Designing a minibinder against an acylphosphatase

A phenylalanine sits on a helix of the acylphosphatase from Ligilactobacillus saerimneri, offering its aromatic ring to a binder. Near it lie a glutamate and a glycine-rich loop, and the site extends to an N-terminal helix that mixes greasy side chains with lysines. This surface is the target for an 85-residue helical minibinder and a ranked series of its variants. Nothing here is measured in a lab: structures and binding outcomes alike are computational predictions.

Target sequence: MSLWDKLRAKFALPADYELQTPNLPHFNPNAPIIRQECFFSGQVQGVGFRFQTAELAQQLSLTGWVKNLDDGRVQAVFQGPSDKIAFIKKALAQRPYIKITHITSRKLAVIPDEHVFEPRY

Starting binder sequence: SKEELVRSAKILLQILRKSKEPDVESLEIIKETFEELEELGDKSEEFKRLAISLGAVFYRVAEELKENFPEFKDETEEFFRKRLF

Co-folded model of the target and the binder:
Amino acid sequence: MSLWDKLRAKFALPADYELQTPNLPHFNPNAPIIRQECFFSGQVQGVGFRFQTAELAQQLSLTGWVKNLDDGRVQAVFQGPSDKIAFIKKALAQRPYIKITHITSRKLAVIPDEHVFEPRY
Amino acid sequence: SKEELVRSAKILLQILRKSKEPDVESLEIIKETFEELEELGDKSEEFKRLAISLGAVFYRVAEELKENFPEFKDETEEFFRKRLF
């Protein structure tokens, strides 16, 4: 039984079920490219924060990485348009199982040849 | 086929992101989907994005079920860590 057959049976999907495209807000094409290091405090580990951060960063075409720290914080480095970096921080704060109590941020120098955003261990 | 599997994975993600009452079978389907994608051996950025998305949805579903399956959530962190990092 194919995955499609399992999905149709479990979720009672019609044969012509279609994917929807996600809606993203309008971003300023002239926003400066920056690199920002962020430290997130709160209920941020064990709640899928790294995967949700990486997923949204990839949708926004940001590069960088995100990882858990031993002290319970999450560290992320974002590179890309400044308005998209502001958006991802706001969007993550609104997710239901993520509870961000504090963010410390600082600017880093932009680096060349970074092409992906990925979660790290 | 590869295209059918990728489309099915995207539909699974779309449904589960919106679901209000996911169940244990949803967790198993996510894992099975990831294993089928791995069997294709594709190292493309599209497959990496699907894997990250499957992880994101899995954690949300596991959090909703956590009273019943705390060790499954831990096993899933290990499952995706070995394959994504």

In the starting model, binder helices 1 and 2 meet the target's N-terminal region, while helix 3 runs across that phenylalanine, target F51, and on to target Y97. Each step makes one or two substitutions in the incumbent, meaning the best design so far, and is compared with it.

Step 1. R17Y puts a tyrosine on binder helix 1, replacing an arginine that forms a salt bridge with target E55. In this variant, the bond with the target is predicted to be far weaker than in the incumbent. The model cannot place it reliably, but a likely cost is the lost charge pair, which neutral tyrosine cannot supply. The starting design stays.

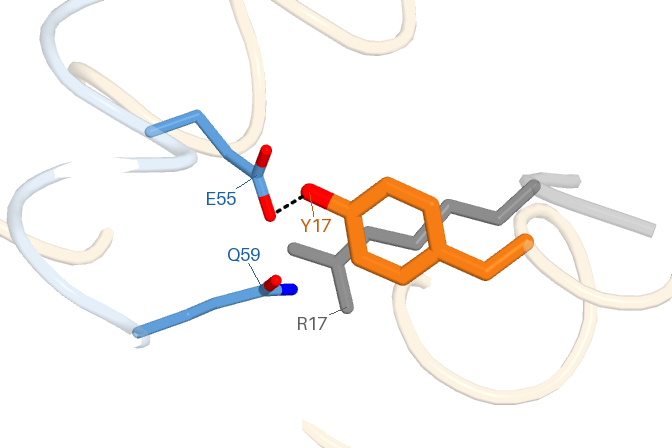
R17Y beside target E55 and Q59, with the old side chain in gray, the new one in orange and target residues in blue. Here and below, any dashes link polar atoms that lie close in one sampled model; a bond that most other predictions lack is treated as absent in the text.

Step 2. R17Y comes with R81I, replacing both the partner of target E55 and a helix 4 arginine that rests on target Y121. Checked in silico, the pair looks like a downgrade and is dropped. Its placement is again uncertain. The loss is smaller than with R17Y alone, so R81I may offset some of it, though no contacts show how.

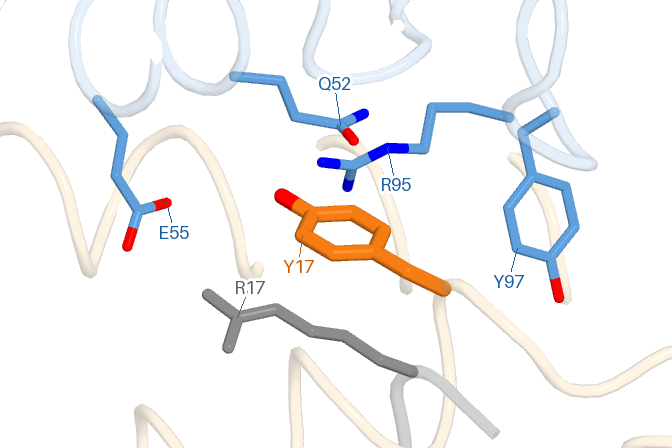
R17Y with target Q52, E55, R95 and Y97.

Step 3. I52A and S53A trim neighbors on helix 3. The isoleucine nestles among target F51, A54, E55 and P119, and the serine hydrogen-bonds to target E55. In terms of predicted binding, this is a long way backward, and the incumbent holds. No dependable complex emerges. Alanine would fill less space at one position and remove a hydroxyl at the other, and either could matter.

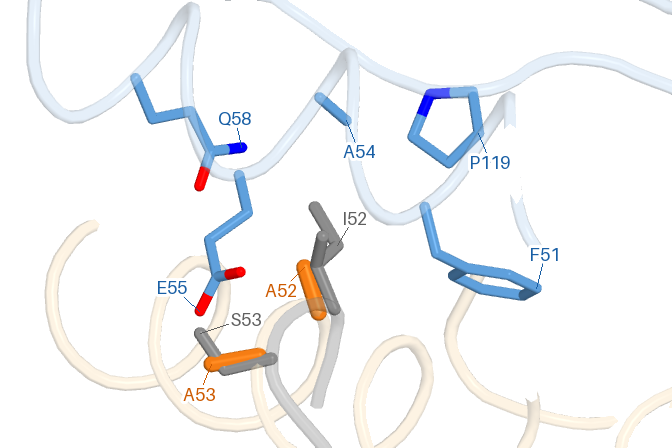
I52A and S53A laid onto the earlier design's pose, with target F51, A54, E55, Q58 and P119.

Step 4. L84G removes a side chain in the binder's tail that leans on target F51. The variant is predicted to bind more strongly and becomes the incumbent. G84 makes no lasting contact with the target, so its contacts do not explain the gain. Perhaps a more flexible tail settles more easily.

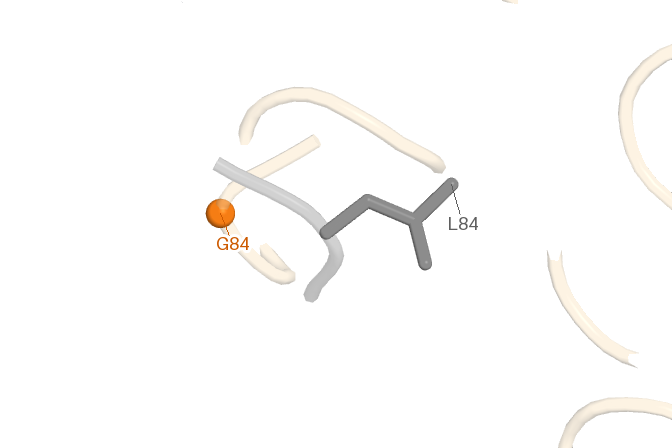
L84G, with the old binder laid onto the new pose and no target residue near enough to draw.

Step 5. I52A shortens the isoleucine beside target F51 and P119, while G84L restores leucine in place of the tail glycine, which has no steady partner. On computational inspection this looks like a major downgrade, and neither is kept. The binding geometry is unresolved. Undoing step 4 presumably accounts for part of the loss, but its size suggests that the bulk of binder I52 matters too.

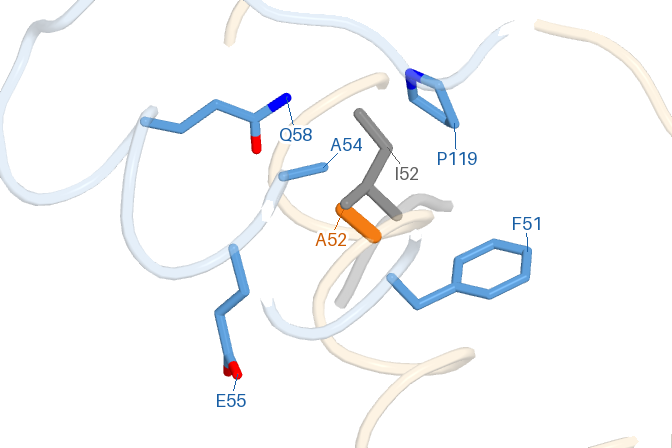
I52A among target F51, A54, E55, Q58 and P119.

Step 6. Q14Y replaces a helix 1 glutamine that hydrogen-bonds to target Y17 and the backbone of target E18 and Q20; R49N replaces a helix 3 arginine lying against target Q58. For predicted binding, the pair is a large setback and is discarded. The model offers no trustworthy arrangement. A tyrosine probably cannot reproduce the bonds of glutamine's amide, which both donates and accepts, although R49N may share the blame.

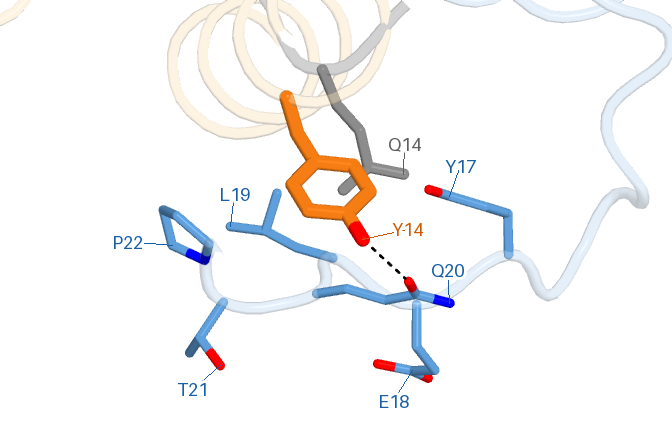
Q14Y beside the target stretch from Y17 to P22.

Step 7. S8E changes a helix 1 serine touching target L3, and Y59Q changes a helix 3 tyrosine covering target G46, V47, G48 and F51. The variant's modelled grip is far weaker than the incumbent's, so it is set aside. Its position on the target is unclear. Glycines leave backbone exposed for a flat ring to lie on, so losing the tyrosine could hurt, as could putting a charge beside a leucine.

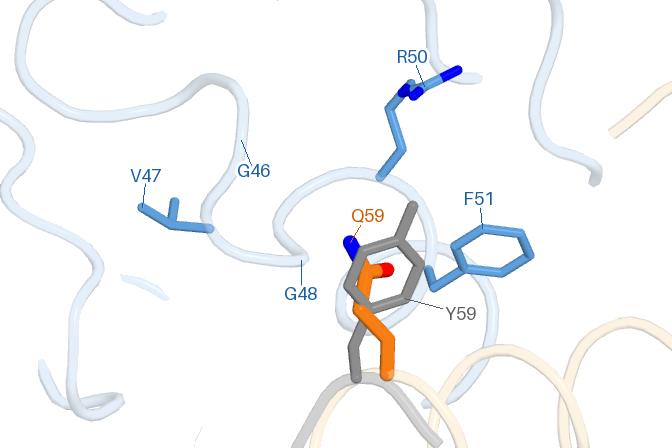
Y59Q with target G46, V47, G48, R50 and F51.

Step 8. S8Q alone lengthens the same serine next to target L3. Checked in silico, it looks like a downgrade, and serine stays. Binder Q8 now meets target W4, and the backbone of binder G84 gains a hydrogen bond to target Y121. However, binder L5 and I11 lose their respective contacts with target L3 and L7, suggesting that a longer side chain disturbs the close fit of the helices.

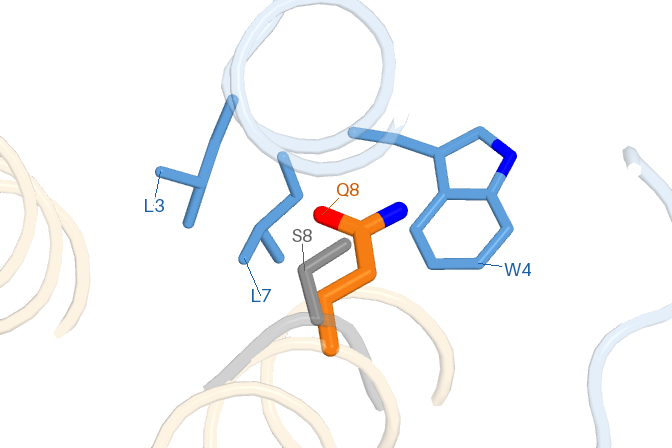
S8Q near target L3, W4 and L7.

Step 9. I29L reshapes a helix 2 residue resting on target K10, and E64Y replaces a helix 3 glutamate against target Y97. In terms of predicted binding, this is a large improvement, and both enter the incumbent. Binder L29 reaches target K6, L7 and K10, binder E4 picks up target W4, and binder Y64 only grazes target Y97. Leucine's different branching may suit the target helix better, but the two substitutions are not tested separately.

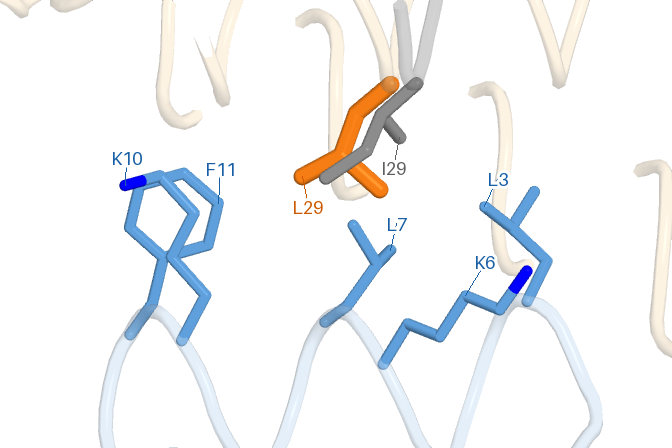
I29L with target L3, K6, L7, K10 and F11.

Step 10. K10V replaces the binder's helix 1 lysine lying on target L19, and E36V replaces a helix 2 glutamate that brushes target L3. The variant is expected to bind far more weakly, leaving the incumbent in place. Binder V10 still touches target L19, while V36 has no stable partner. Binder I11 loses target L7, and binder Q14 loses its hydrogen bonds to target Y17 and E18. Valine is a poor helix former, which may contribute to these wider changes.

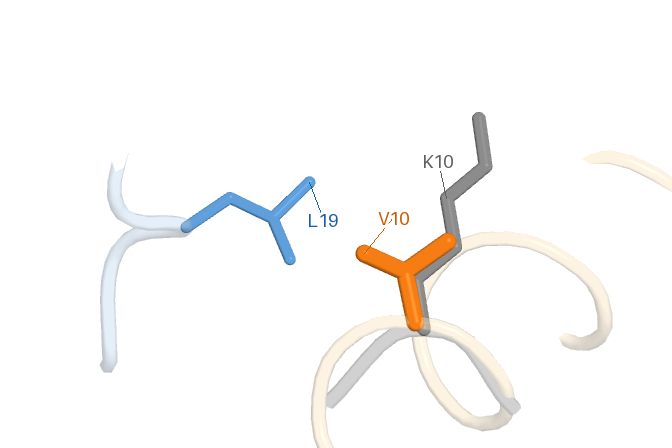
Binder K10V beside target L19.

Step 11. L5K alters a helix 1 leucine against target L3, and E77H alters a helix 4 glutamate that now touches target G46. By computation, the pair looks like a downgrade and is not retained. Neither new side chain holds a contact, and binder I11 slips off target L7. Trading a greasy contact for a charge is a plausible cost, though the histidine may also contribute.

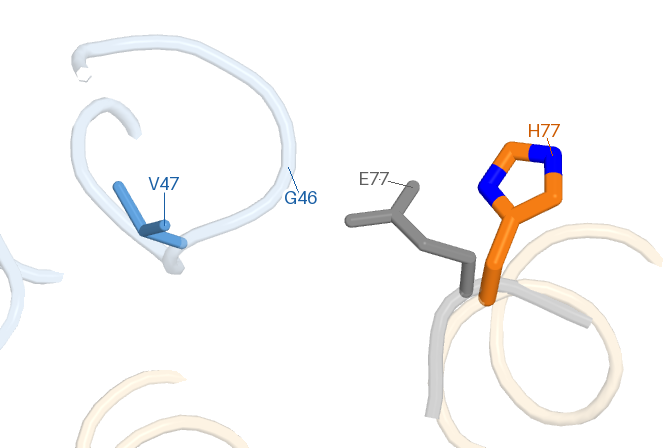
E77H near target G46 and V47.

Step 12. S8D and L16F both fall on helix 1, where the serine meets target L3 and the leucine now just skims target F11. Predicted binding moves sharply backward, so both are dropped. No convincing pose is found. Aspartate would bring charge into a hydrophobic patch, and phenylalanine might crowd its surroundings. Every variant that enlarges binder S8 has ranked lower, consistent with limited room there.

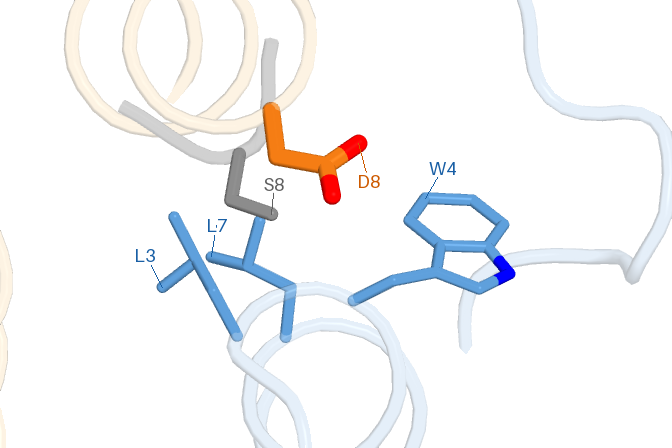
S8D with target L3, W4 and L7.

Step 13. L5F enlarges the leucine on target L3, while Y64G removes the ring at the edge of target Y97. In this variant the predicted bond is weaker, and the incumbent stands. Binder F5 keeps target L3, and G64 remains marginal to the interface. Binder E4 loses target W4, and binder Q14 loses its bond to the target E18 backbone. The larger ring may shift helix 1, or glycine may loosen helix 3.

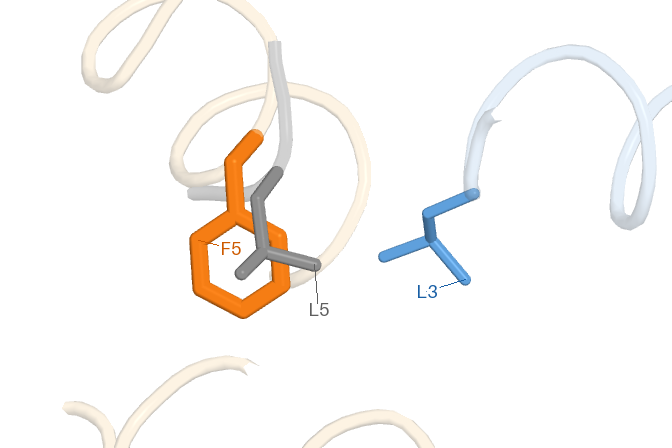
L5F beside target L3.

Step 14. Y64W enlarges the ring that grazes target Y97, and F85L replaces the binder's last residue, which lies against target F51 and Y121. Checked in silico, this looks like a severe downgrade and is rejected. Binder W64 hardly engages target Y97, while L85 touches target F51 and makes a backbone hydrogen bond to target Y121. Binder Q14 loses its bonds to target Y17 and E18, and binder K18 its bond to target Q20. The local contacts do not explain these losses on helix 1.

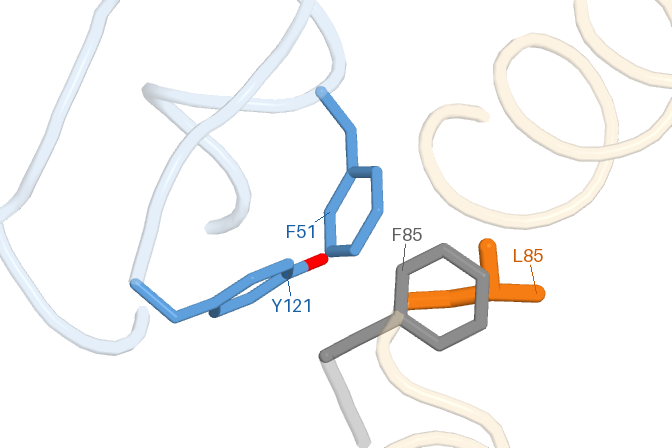
F85L with target F51 and Y121.

Step 15. I15K puts lysine on helix 1 where isoleucine sits against target F11 and L13. In terms of modelled binding, it is a large retreat, and isoleucine stays. Binder K15 touches target F11 and Y17, and binder R7 gains target W4. Meanwhile binder I11, Q14 and E77 lose contacts with target L7, E18 and G46, respectively. This oily patch probably offers little compensation for drawing a charged group out of water.

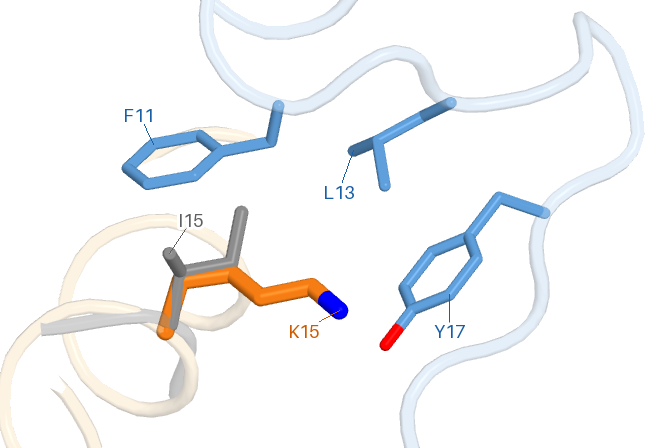
I15K among target F11, L13 and Y17.

Step 16. E67R replaces a helix 3 glutamate hydrogen-bonded to target Y97, and F85L replaces the terminal ring on target F51 and Y121. The variant is predicted to hold the target more strongly, and both substitutions are carried forward. Binder R67 lies against target Y97 and L85 keeps both of the ring's partners, although binder E77 leaves target G46. Arginine often pairs well with aromatic rings, which may help, but neither substitution is isolated. The result also suggests that F85L alone does not explain step 14.

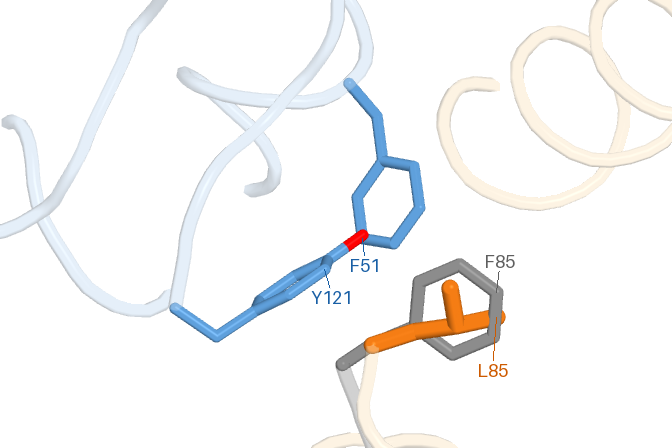
F85L beside target F51 and Y121.

Step 17. E63K and R67E reverse the charges of two helix 3 residues that contact target Y97. In silico, the swap looks like a downgrade, and the incumbent remains. Both new side chains still touch that tyrosine, so the contacts give no explanation. The placement of the charges may matter.

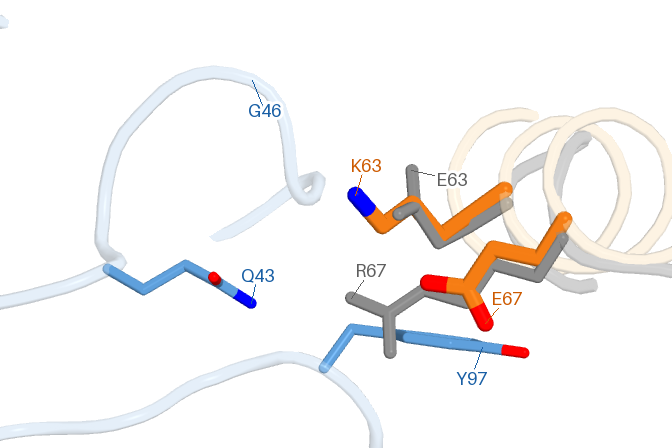
E63K and R67E with target Q43, G46 and Y97.

Step 18. E36R reverses the charge of the helix 2 glutamate that lightly brushes target L3. For predicted binding, it is neither a gain nor a loss, and it is not adopted. Binder R36 rests on target L3 and hydrogen-bonds to the backbone of target M1, but also approaches the positive target K6. Repulsion may cancel the benefit of the added contacts.

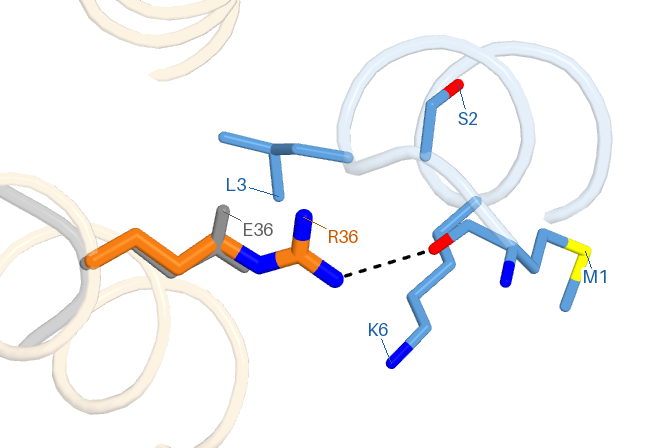
E36R near target M1, S2, L3 and K6.

Step 19. R67W replaces the arginine on target Y97, and E77Y replaces a helix 4 glutamate now in only faint contact with target G46. The variant's computed bond is far weaker, and neither is kept. Binder W67 still meets target Y97, while Y77 finds no steady partner. Binder L12 and S53 gain packing against target F11 and E55, respectively, but binder R60 loses target Y97. Tryptophan may disrupt the arrangement around that ring, though E77Y cannot be cleared.

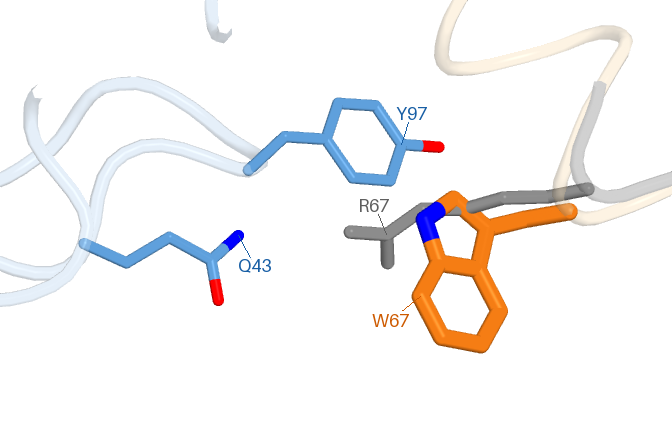
R67W with target Q43 and Y97.

The best design overall is the incumbent from step 16. It carries I29L, E64Y, E67R, L84G and F85L, ranks far above the start in predicted binding, and has a confidently modelled interface.

Final binder sequence: SKEELVRSAKILLQILRKSKEPDVESLELIKETFEELEELGDKSEEFKRLAISLGAVFYRVAEYLKRNFPEFKDETEEFFRKRGL

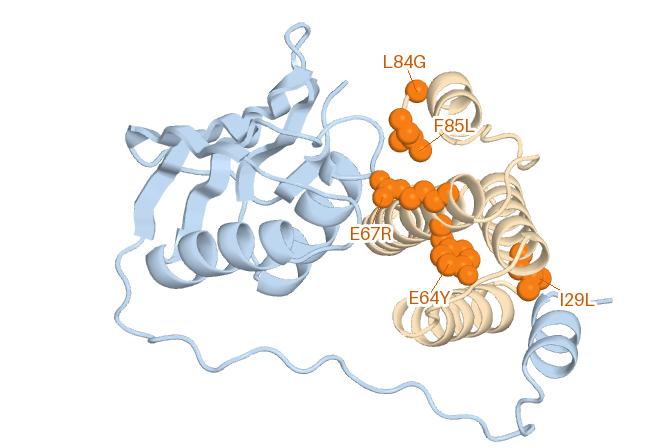
The whole final complex, with the target in pale blue, the binder in pale orange and side chains that differ from the start as orange spheres.

The predictions favor a binder that covers target F51 and its surroundings with hydrophobic side chains: a bulky aliphatic residue at binder position 52, a tyrosine at 59 over the glycine-rich loop, and support from F80 and L85, with glycine preferred to leucine at 84. Nearby, they favor arginine at binder position 17 to pair with target E55, and the combination of binder R60, E63 and R67 around target Y97.

Along the target's N-terminal region, the favored binder has a small serine at 8, aliphatic residues at 11, 15 and 29, and a glutamine at 14 that bonds to the target's loop. Its acidic D23, E25 and E32 face target K6 and K10. Several of these preferences rest on paired substitutions or on modelled contacts alone. The clearest things to avoid, each tested singly, are trading the salt bridge at binder position 17 for a tyrosine, lengthening the serine at 8, and putting a lysine into the hydrophobic contact at 15.